Designing a minibinder for the IS66 accessory protein TnpB

The target is the IS66 family insertion sequence element accessory protein TnpB, from Selenomonadaceae.

Target sequence: MLIRNLTADHIYLACGQTDMRKSIDGLAALVLSKFQLDPHQPALFLFCGRRKDRIKGLLWDETGFLLLYKRLENGRYQWPDTPEDLLEISEQQLRWLTEGLSISQPKAVQKITAKYSF

Starting binder: DRRRDVWIAIDERDRGSVKAIAPDGDVEEARPPDGSPWRFASERERRAFRRAVRDGDLDALRDFAAAQRR

Predicted structure:
Amino acid sequence: MLIRNLTADHIYLACGQTDMRKSIDGLAALVLSKFQLDPHQPALFLFCGRRKDRIKGLLWDETGFLLLYKRLENGRYQWPDTPEDLLEISEQQLRWLTEGLSISQPKAVQKITAKYSF
Amino acid sequence: DRRRDVWIAIDERDRGSVKAIAPDGDVEEARPPDGSPWRFASERERRAFRRAVRDGDLDALRDFAAAQRR
Repeated sequence: MLIRNLTADHIYLACGQTDMRKSIDGLAALVLSKFQLDPHQPALFLFCGRRKDRIKGLLWDETGFLLLYKRLENGRYQWPDTPEDLLEISEQQLRWLTEGLSISQPKAVQKITAKYSF
Repeated sequence: DRRRDVWIAIDERDRGSVKAIAPDGDVEEARPPDGSPWRFASERERRAFRRAVRDGDLDALRDFAAAQRR
């Protein structure tokens, strides 16, 4: 769970840099205009600033938007730099990201066993 | 000093509340003591408040809340 009292069905990561001066309306407009998605869905959209030391989240909870903000005290987030991409991530990947780690961890090579055991 | 590992949360439905949410779910809140919307004597003061929200400066936000007392 990202935050004990908050839930989202999907976590989306807006790759690349976002202008951190944007607030609720600006971020909602960016979801619509840049990704062609309705921002009024049960998803957490995450955005990172140019310095990679702060992120914002936009969450729709069926009645209103919640603006989330987090600043890294030391270091930088390992934020994906593929501009214009929207990447769905898991709660575990979000935990890694907020701890300053890469969301790509090398322990995910088990698919062969599940697919070819028949 | 910004050594806290917290999220700052602002609900558009209750903009008088600025919350700091710790990883364990503990919540600290800054709000005007009488439940009113935030009030500012000048545009300079309003801009300083907006910077404190943007920067997650909870100490500054608490100072603004204390200044709202009447």

Every structure and binding outcome here comes from prediction, and none has been measured.

The first variant swaps the binder's tryptophan 7 to phenylalanine. The tryptophan sits on the first strand, against the target's Leu2, Ile3, Ile55, Leu68, Tyr69 and Lys70. Predicted affinity falls relative to the starting design, which remains the incumbent. No reliable binding pose emerges, probably because the smaller ring cannot cover this broad, largely hydrophobic patch.

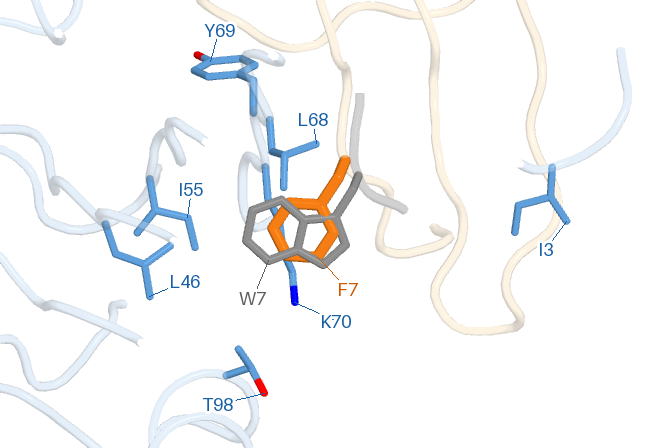
Tryptophan 7 to phenylalanine near target Ile55, Leu68 and Tyr69, with the old side chain gray, the new one orange and target residues blue. These views use one predicted model apiece and draw its polar contacts as dashes; the text goes by what most predictions agree on, which may be fewer bonds.

Next come aspartate 5 to glutamate, arginine 54 to glutamate and glycine 56 to lysine. In the binder, Asp5 forms a salt bridge from its loop to target Lys70, Arg54 has no stable partner, and Gly56 grazes target Tyr69. The combination is predicted to be harmful, and its placement is uncertain. Glutamate keeps the charge at position 5, but its extra length may suit the bridge less well; the other swaps could equally be responsible.

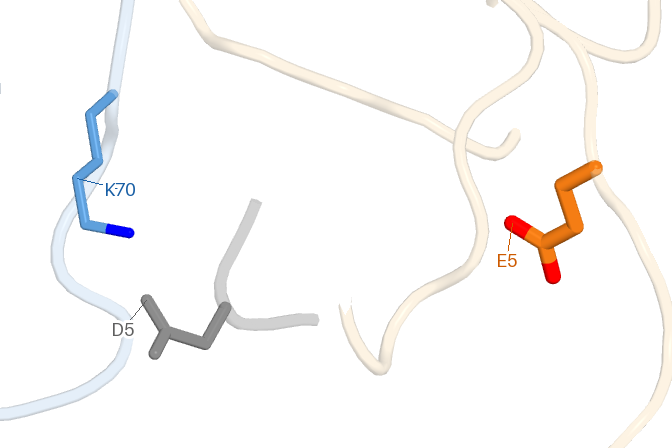
Aspartate 5 to glutamate beside target Lys70, with the variant laid onto the earlier pose.

Another variant changes aspartate 5 to asparagine and valine 6 to threonine. Besides the aspartate's bridge to Lys70, this involves the valine's light contact with target Tyr69 and Lys70. It is predicted to bind more weakly, again without a dependable pose. A neutral amide cannot form a salt bridge, which is a plausible cause, although neither swap is tested alone.

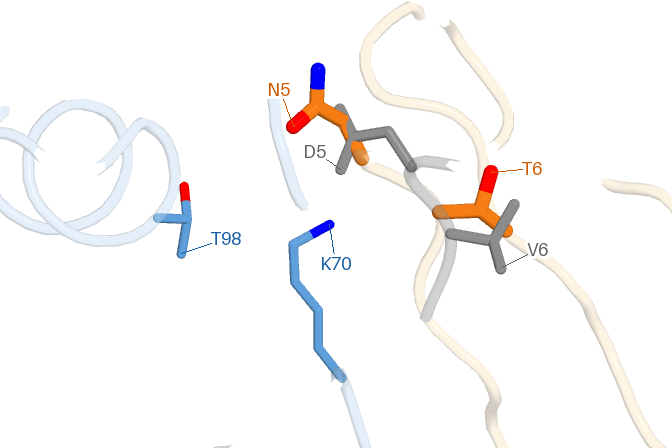
Aspartate 5 to asparagine and valine 6 to threonine, with target Lys70 and Thr98.

In the binder's second helix, arginine 62 goes to histidine and phenylalanine 64 to leucine. Neither original residue makes lasting contact with the target. The modelled interaction gets stronger, and this becomes the incumbent. The new side chains also lack steady partners, but binder Ile10 and Val53 now rest against target Tyr69, while Arg54 of the binder comes near the like-charged Arg54 of the target. The effect seems indirect, perhaps through how the helix settles.

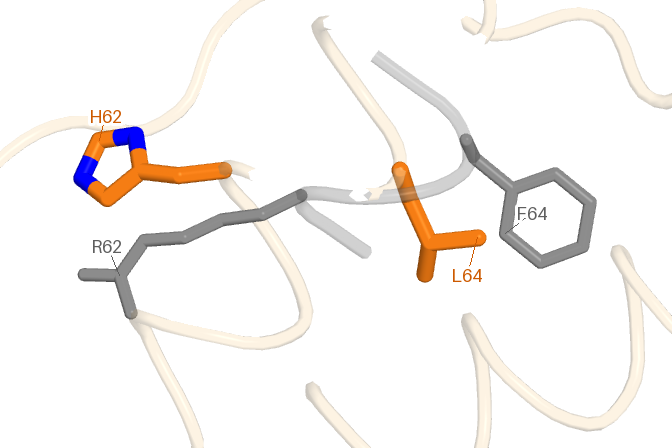
Arginine 62 to histidine and phenylalanine 64 to leucine, with no target residue close enough to draw.

On that background come glutamate 12 to arginine, arginine 13 to lysine and isoleucine 21 to asparagine. Glu12 lies against target Gly64 and Phe65, sharing a backbone hydrogen bond with the latter. Arg13 pairs with target Asp61, hydrogen bonds to Thr63 and touches Gly64, while Ile21, on the second strand, meets target Ile3. Predicted affinity falls sharply, and the binder cannot be placed with confidence. A reversed charge, a lost guanidinium group and a lost hydrophobic contact are all possible causes.

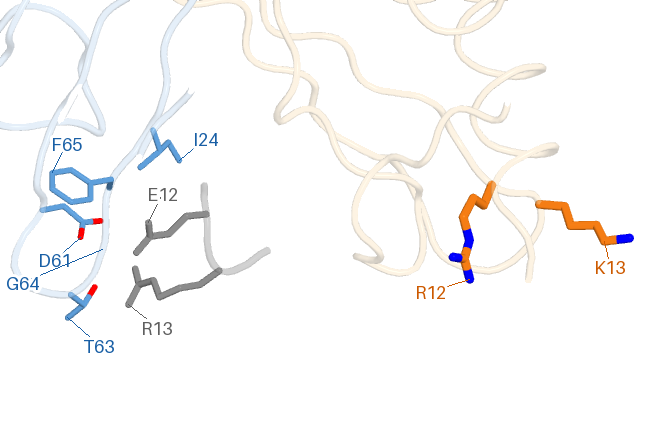
Glutamate 12 to arginine and arginine 13 to lysine, laid onto the earlier pose near target Asp61, Thr63 and Phe65.

Tryptophan 7 to leucine is paired with valine 53 to glycine. The tryptophan's patch now includes target Leu46, and the valine, in the first helix, leans on target Tyr69. This is expected to be a much weaker binder, and it yields no convincing pose. As with phenylalanine, leucine probably leaves the patch underfilled, though glycine also removes a contact and may loosen the helix.

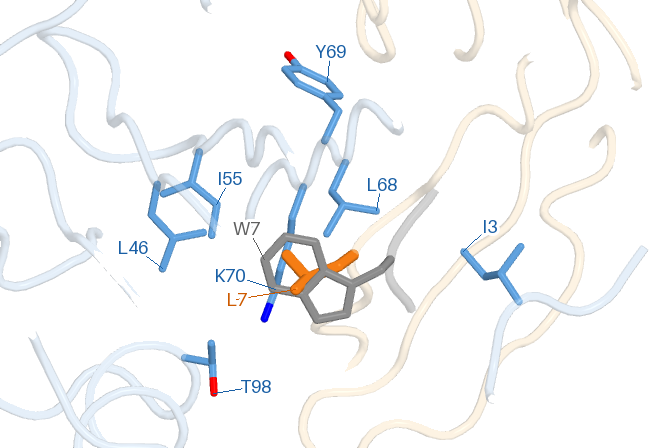
Tryptophan 7 to leucine among target Leu46, Ile55, Leu68 and Tyr69.

A single swap takes glutamate 12 to aspartate, shortening the loop residue that lies on target Gly64 and Phe65. It is predicted to be helpful and is carried forward. Asp12 keeps the backbone bond to Phe65 and touches both that residue and target Ile24, despite the like charge of target Asp25 nearby. The pose shifts: binder Ile8, Ile10 and Val53 give up their packing against Tyr69, Leu58 takes over, and Asp59 gains a hydrogen bond to Tyr69 and a salt bridge to target Arg54. The shorter side chain may allow a seating that engages the second helix.

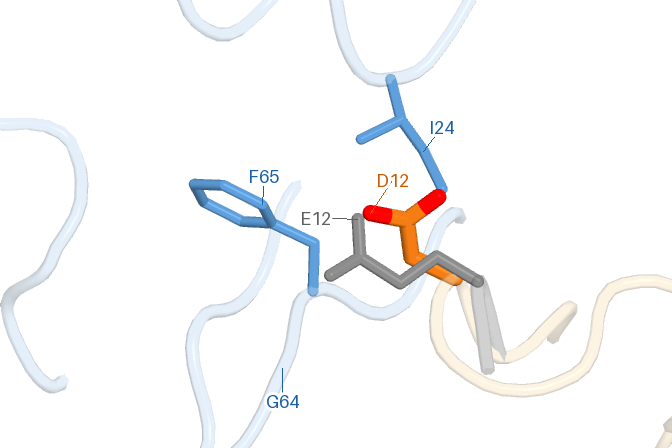
Glutamate 12 to aspartate, with target Ile24, Gly64 and Phe65.

Isoleucine 10 to methionine is then tried with arginine 15 to lysine. Ile10 makes a backbone hydrogen bond with target Leu67, and Arg15 only brushes target Ile24. The modelled interaction gets weaker. Met10 keeps the backbone bond and Lys15 has no steady contact. Binder Val53 returns to Tyr69, but Leu58 leaves it and Asp59 loses its bridge to target Arg54. Partial disengagement of the second helix is the likely cost, whichever swap causes it.

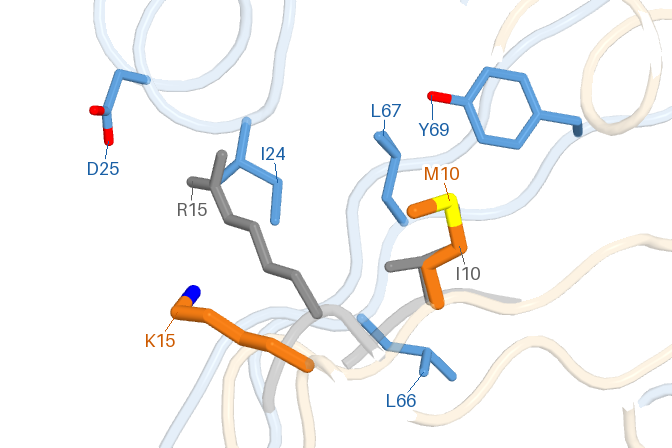
Isoleucine 10 to methionine and arginine 15 to lysine, with target Ile24, Leu67 and Tyr69.

Glycine 35 to proline alters a binder loop residue that has no regular contact with the target. The variant is predicted to bind more tightly and becomes the incumbent. Pro35 also stays clear of the interface, yet binder Ile8 and His62 now lie against Tyr69, while Asp59 loses a backbone hydrogen bond involving target Arg71. Proline restricts the backbone, so it may help by steadying the fold.

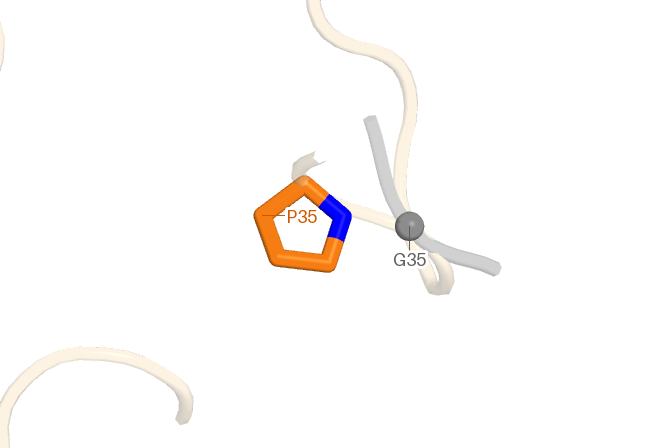
Glycine 35 to proline, with the old binder laid onto the new pose and no target residue near enough to show.

The next variant combines alanine 9 to arginine, aspartate 12 to glutamate and isoleucine 21 to leucine. Ala9 skims target Leu67 and Leu68, Asp12 sits by Ile24 and Phe65, and Ile21 rests on Leu2 and Ile3. Predicted affinity falls a long way, with no trustworthy pose. Going back to glutamate may undo the earlier gain, and a long, charged arginine may fit poorly beside the leucines, but the effects cannot be separated.

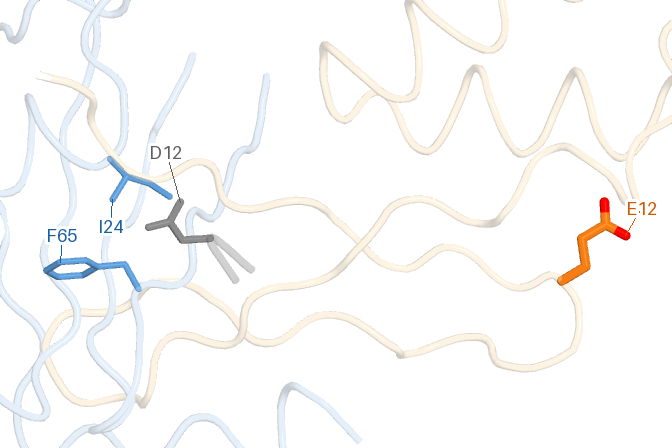
Aspartate 12 to glutamate near target Ile24 and Phe65, with the variant laid onto the earlier pose.

Arginine 15 to proline, arginine 44 to alanine and histidine 62 to tryptophan are made together. Arg15 just reaches Ile24, Arg44 has no consistent partner, and His62 lies along target Tyr69, Lys70 and Arg71. The set is predicted to be harmless, with no clear gain, so the incumbent stays. Trp62 keeps the histidine's neighbors and adds target Glu73, while Pro15 and Ala44 make no lasting contact. Position 62 appears to have room for a larger ring.

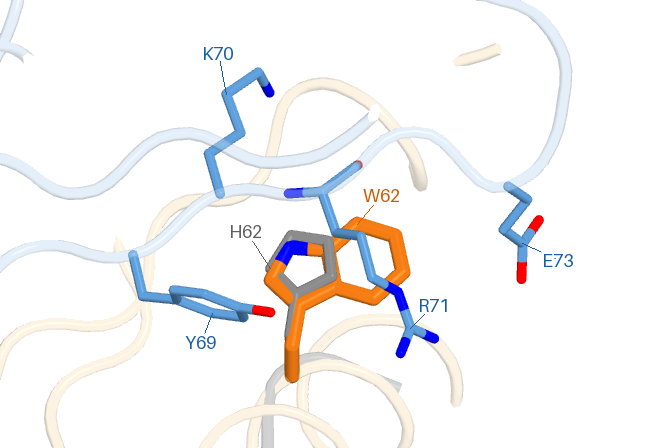
Histidine 62 to tryptophan, with target Tyr69, Lys70, Arg71 and Glu73.

Then come glycine 16 to alanine, in a loop, and glutamate 28 to arginine and glutamate 29 to threonine, on the third strand. None of these binder positions holds a steady contact with the target. Predicted affinity rises, and all three swaps are kept. The new residues find no stable partners either, so contacts do not explain the gain. Threonine's preference for strands, a stiffer loop or the reduced negative charge might contribute.

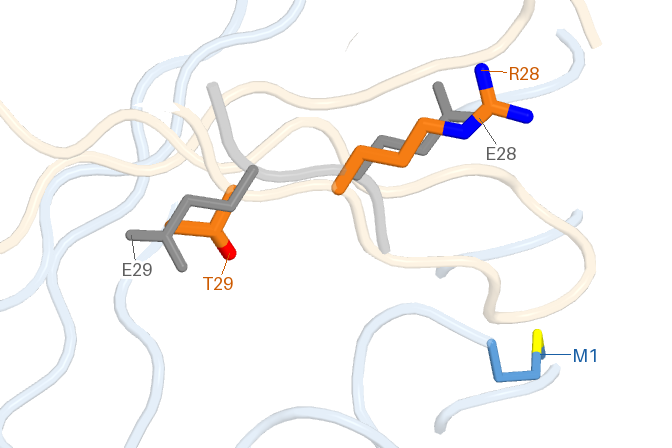
Glutamate 28 to arginine and glutamate 29 to threonine, with target Met1.

Leucine 58 to aspartate changes a residue of the second helix that sits against target Tyr69. The result is expected to be a weaker binder. Asp58 still touches the tyrosine and gains a salt bridge to target Lys56. Binder Arg13 and Arg15 also bridge to target Asp61 and Asp25, respectively, though Arg13 loses its hydrogen bond to the Thr63 backbone. The added charge pairs apparently fail to repay the loss of a hydrophobic partner for the aromatic ring.

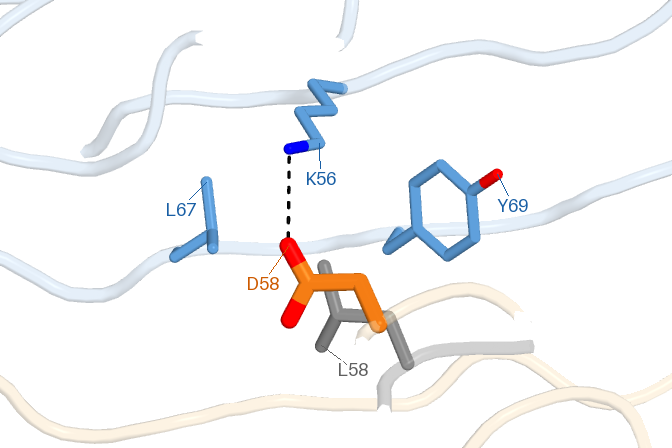
Leucine 58 to aspartate, with target Lys56, Leu67 and Tyr69.

Aspartate 12 to methionine replaces the residue that touches Ile24 and Phe65 and lies near the negative charge of Asp25. It is predicted to be very harmful, leaving no well-defined pose. Hydrophobic neighbors might seem to invite methionine, but this loop position probably needs a polar group and, judging from aspartate's advantage over glutamate, prefers a short one.

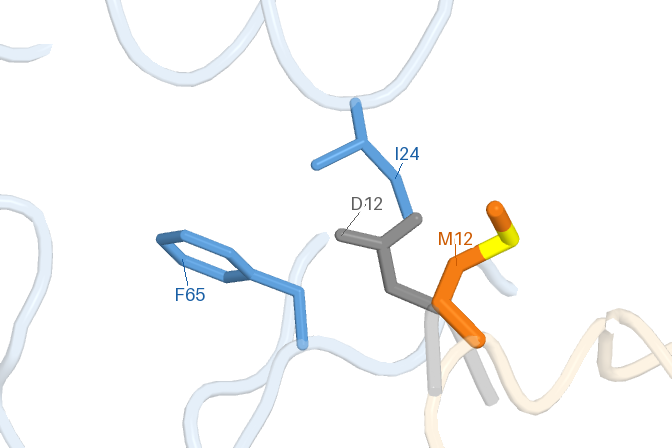
Aspartate 12 to methionine beside target Ile24 and Phe65.

Alanine 9 to leucine, isoleucine 10 to threonine and aspartate 12 to proline follow. Ala9 lightly touches Leu67 and Leu68, while Ile10 and Asp12 make backbone hydrogen bonds to Leu67 and Phe65, respectively. The modelled interaction gets much weaker, and the pose is unresolved. Proline has no amide hydrogen and constrains the chain, and leucine adds bulk at position 9; either could upset the strand pairing, as might the swap between them.

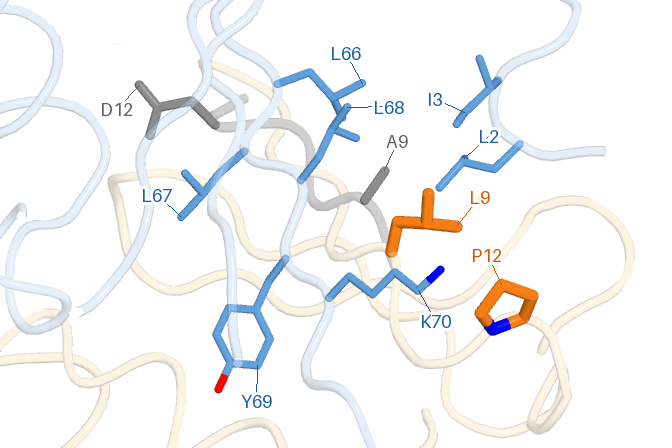
Alanine 9 to leucine and aspartate 12 to proline, with target Leu66, Leu67 and Leu68 among the residues drawn.

Aspartate 12 to serine removes the charge from the residue beside Ile24, Phe65 and Asp25. Predicted affinity is essentially unchanged, and the incumbent stands. Ser12 retains the packing and the backbone bond, and adds a hydrogen bond to the Phe65 backbone. Binder Arg4 and Asp5 gain backbone hydrogen bonds involving Lys70, while Arg4 nears the like-charged Arg71. Being small and polar seems to matter more at position 12 than being negative.

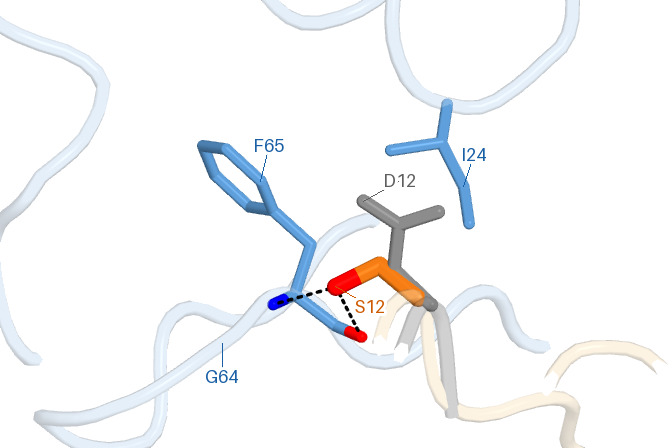
Aspartate 12 to serine, with target Ile24, Gly64 and Phe65.

Isoleucine 10 to tyrosine is combined with aspartate 12 to valine and aspartate 59 to glutamine. The first two positions supply the backbone bonds to Leu67 and Phe65, and Asp59 bridges to target Arg54 and Arg71 while hydrogen bonding to Tyr69. This variant is predicted to bind far more weakly and has no credible pose. Added bulk on the strand, a nonpolar residue at 12 and the lost charge at 59 could each contribute.

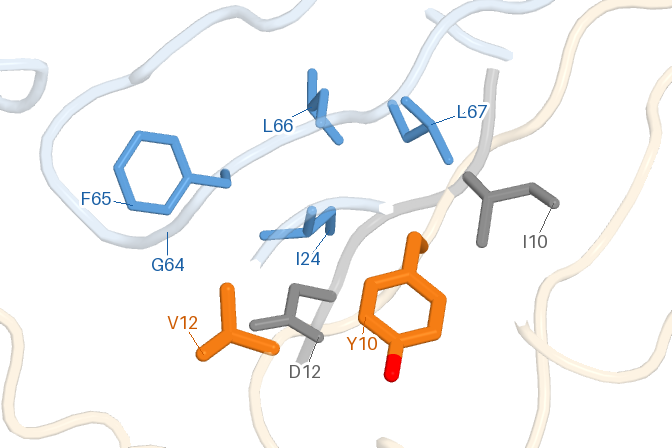
Isoleucine 10 to tyrosine and aspartate 12 to valine, with target Ile24, Phe65 and Leu67.

Aspartate 59 to isoleucine changes only the residue that links target Arg54, Tyr69 and Arg71. Predicted affinity falls steeply. Ile59 still lies against Arg71, but the salt bridges and hydrogen bond are gone. New contacts from binder Arg4 to target Glu73 and from Arg13 to Asp61 do not compensate, which suggests that the carboxylate itself anchors the helix.

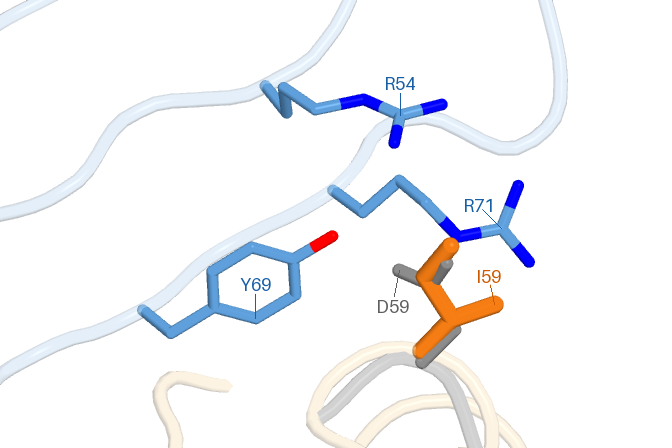
Aspartate 59 to isoleucine, with target Arg54, Tyr69 and Arg71.

The best design overall carries glutamate 12 to aspartate, glycine 16 to alanine, glutamate 28 to arginine, glutamate 29 to threonine, glycine 35 to proline, arginine 62 to histidine and phenylalanine 64 to leucine. It is predicted to bind far more tightly than the starting design, with a confidently modelled interface.

Final binder: DRRRDVWIAIDDRDRASVKAIAPDGDVRTARPPDPSPWRFASERERRAFRRAVRDGDLDALHDLAAAQRR

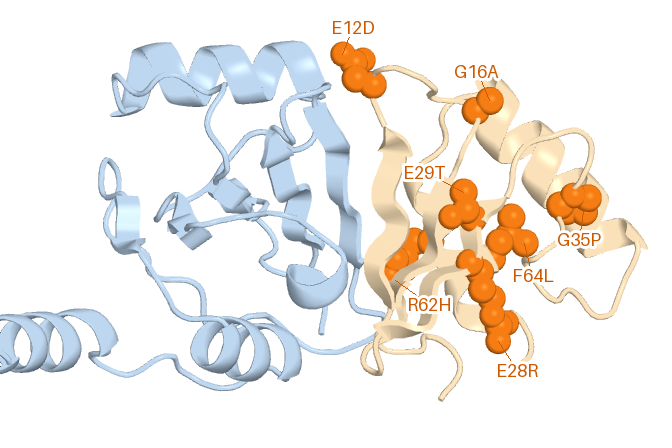
The final complex, with the target pale blue, the binder pale orange and side chains that differ from the start as orange spheres.

The predictions favor a binder that pairs a strand with the target's Phe65 to Tyr69 stretch, through the backbone of binder positions 8, 10 and 12. That strand wants tryptophan at 7 to cover the patch around target Leu46, Ile55 and Leu68, and leads into a small polar residue at 12, either aspartate or serine. The evidence for keeping Asp5 against Lys70, Arg13 against Thr63, Ile21 against Leu2, and Ala9 and Ile10 in the strand is less direct, since they change only in combinations.

On the second helix, the predictions favor hydrophobic leucine at 58 against Tyr69 and aspartate at 59 to meet target Arg54 and Arg71, with binder Asp63 also bridging to Arg71. Position 62 accommodates histidine or tryptophan, and swaps away from the interface, such as proline at 35, can help. The changes to avoid are a smaller side chain at 7, a nonpolar one at 12 or 59, and a charge at 58, even when it brings a new salt bridge.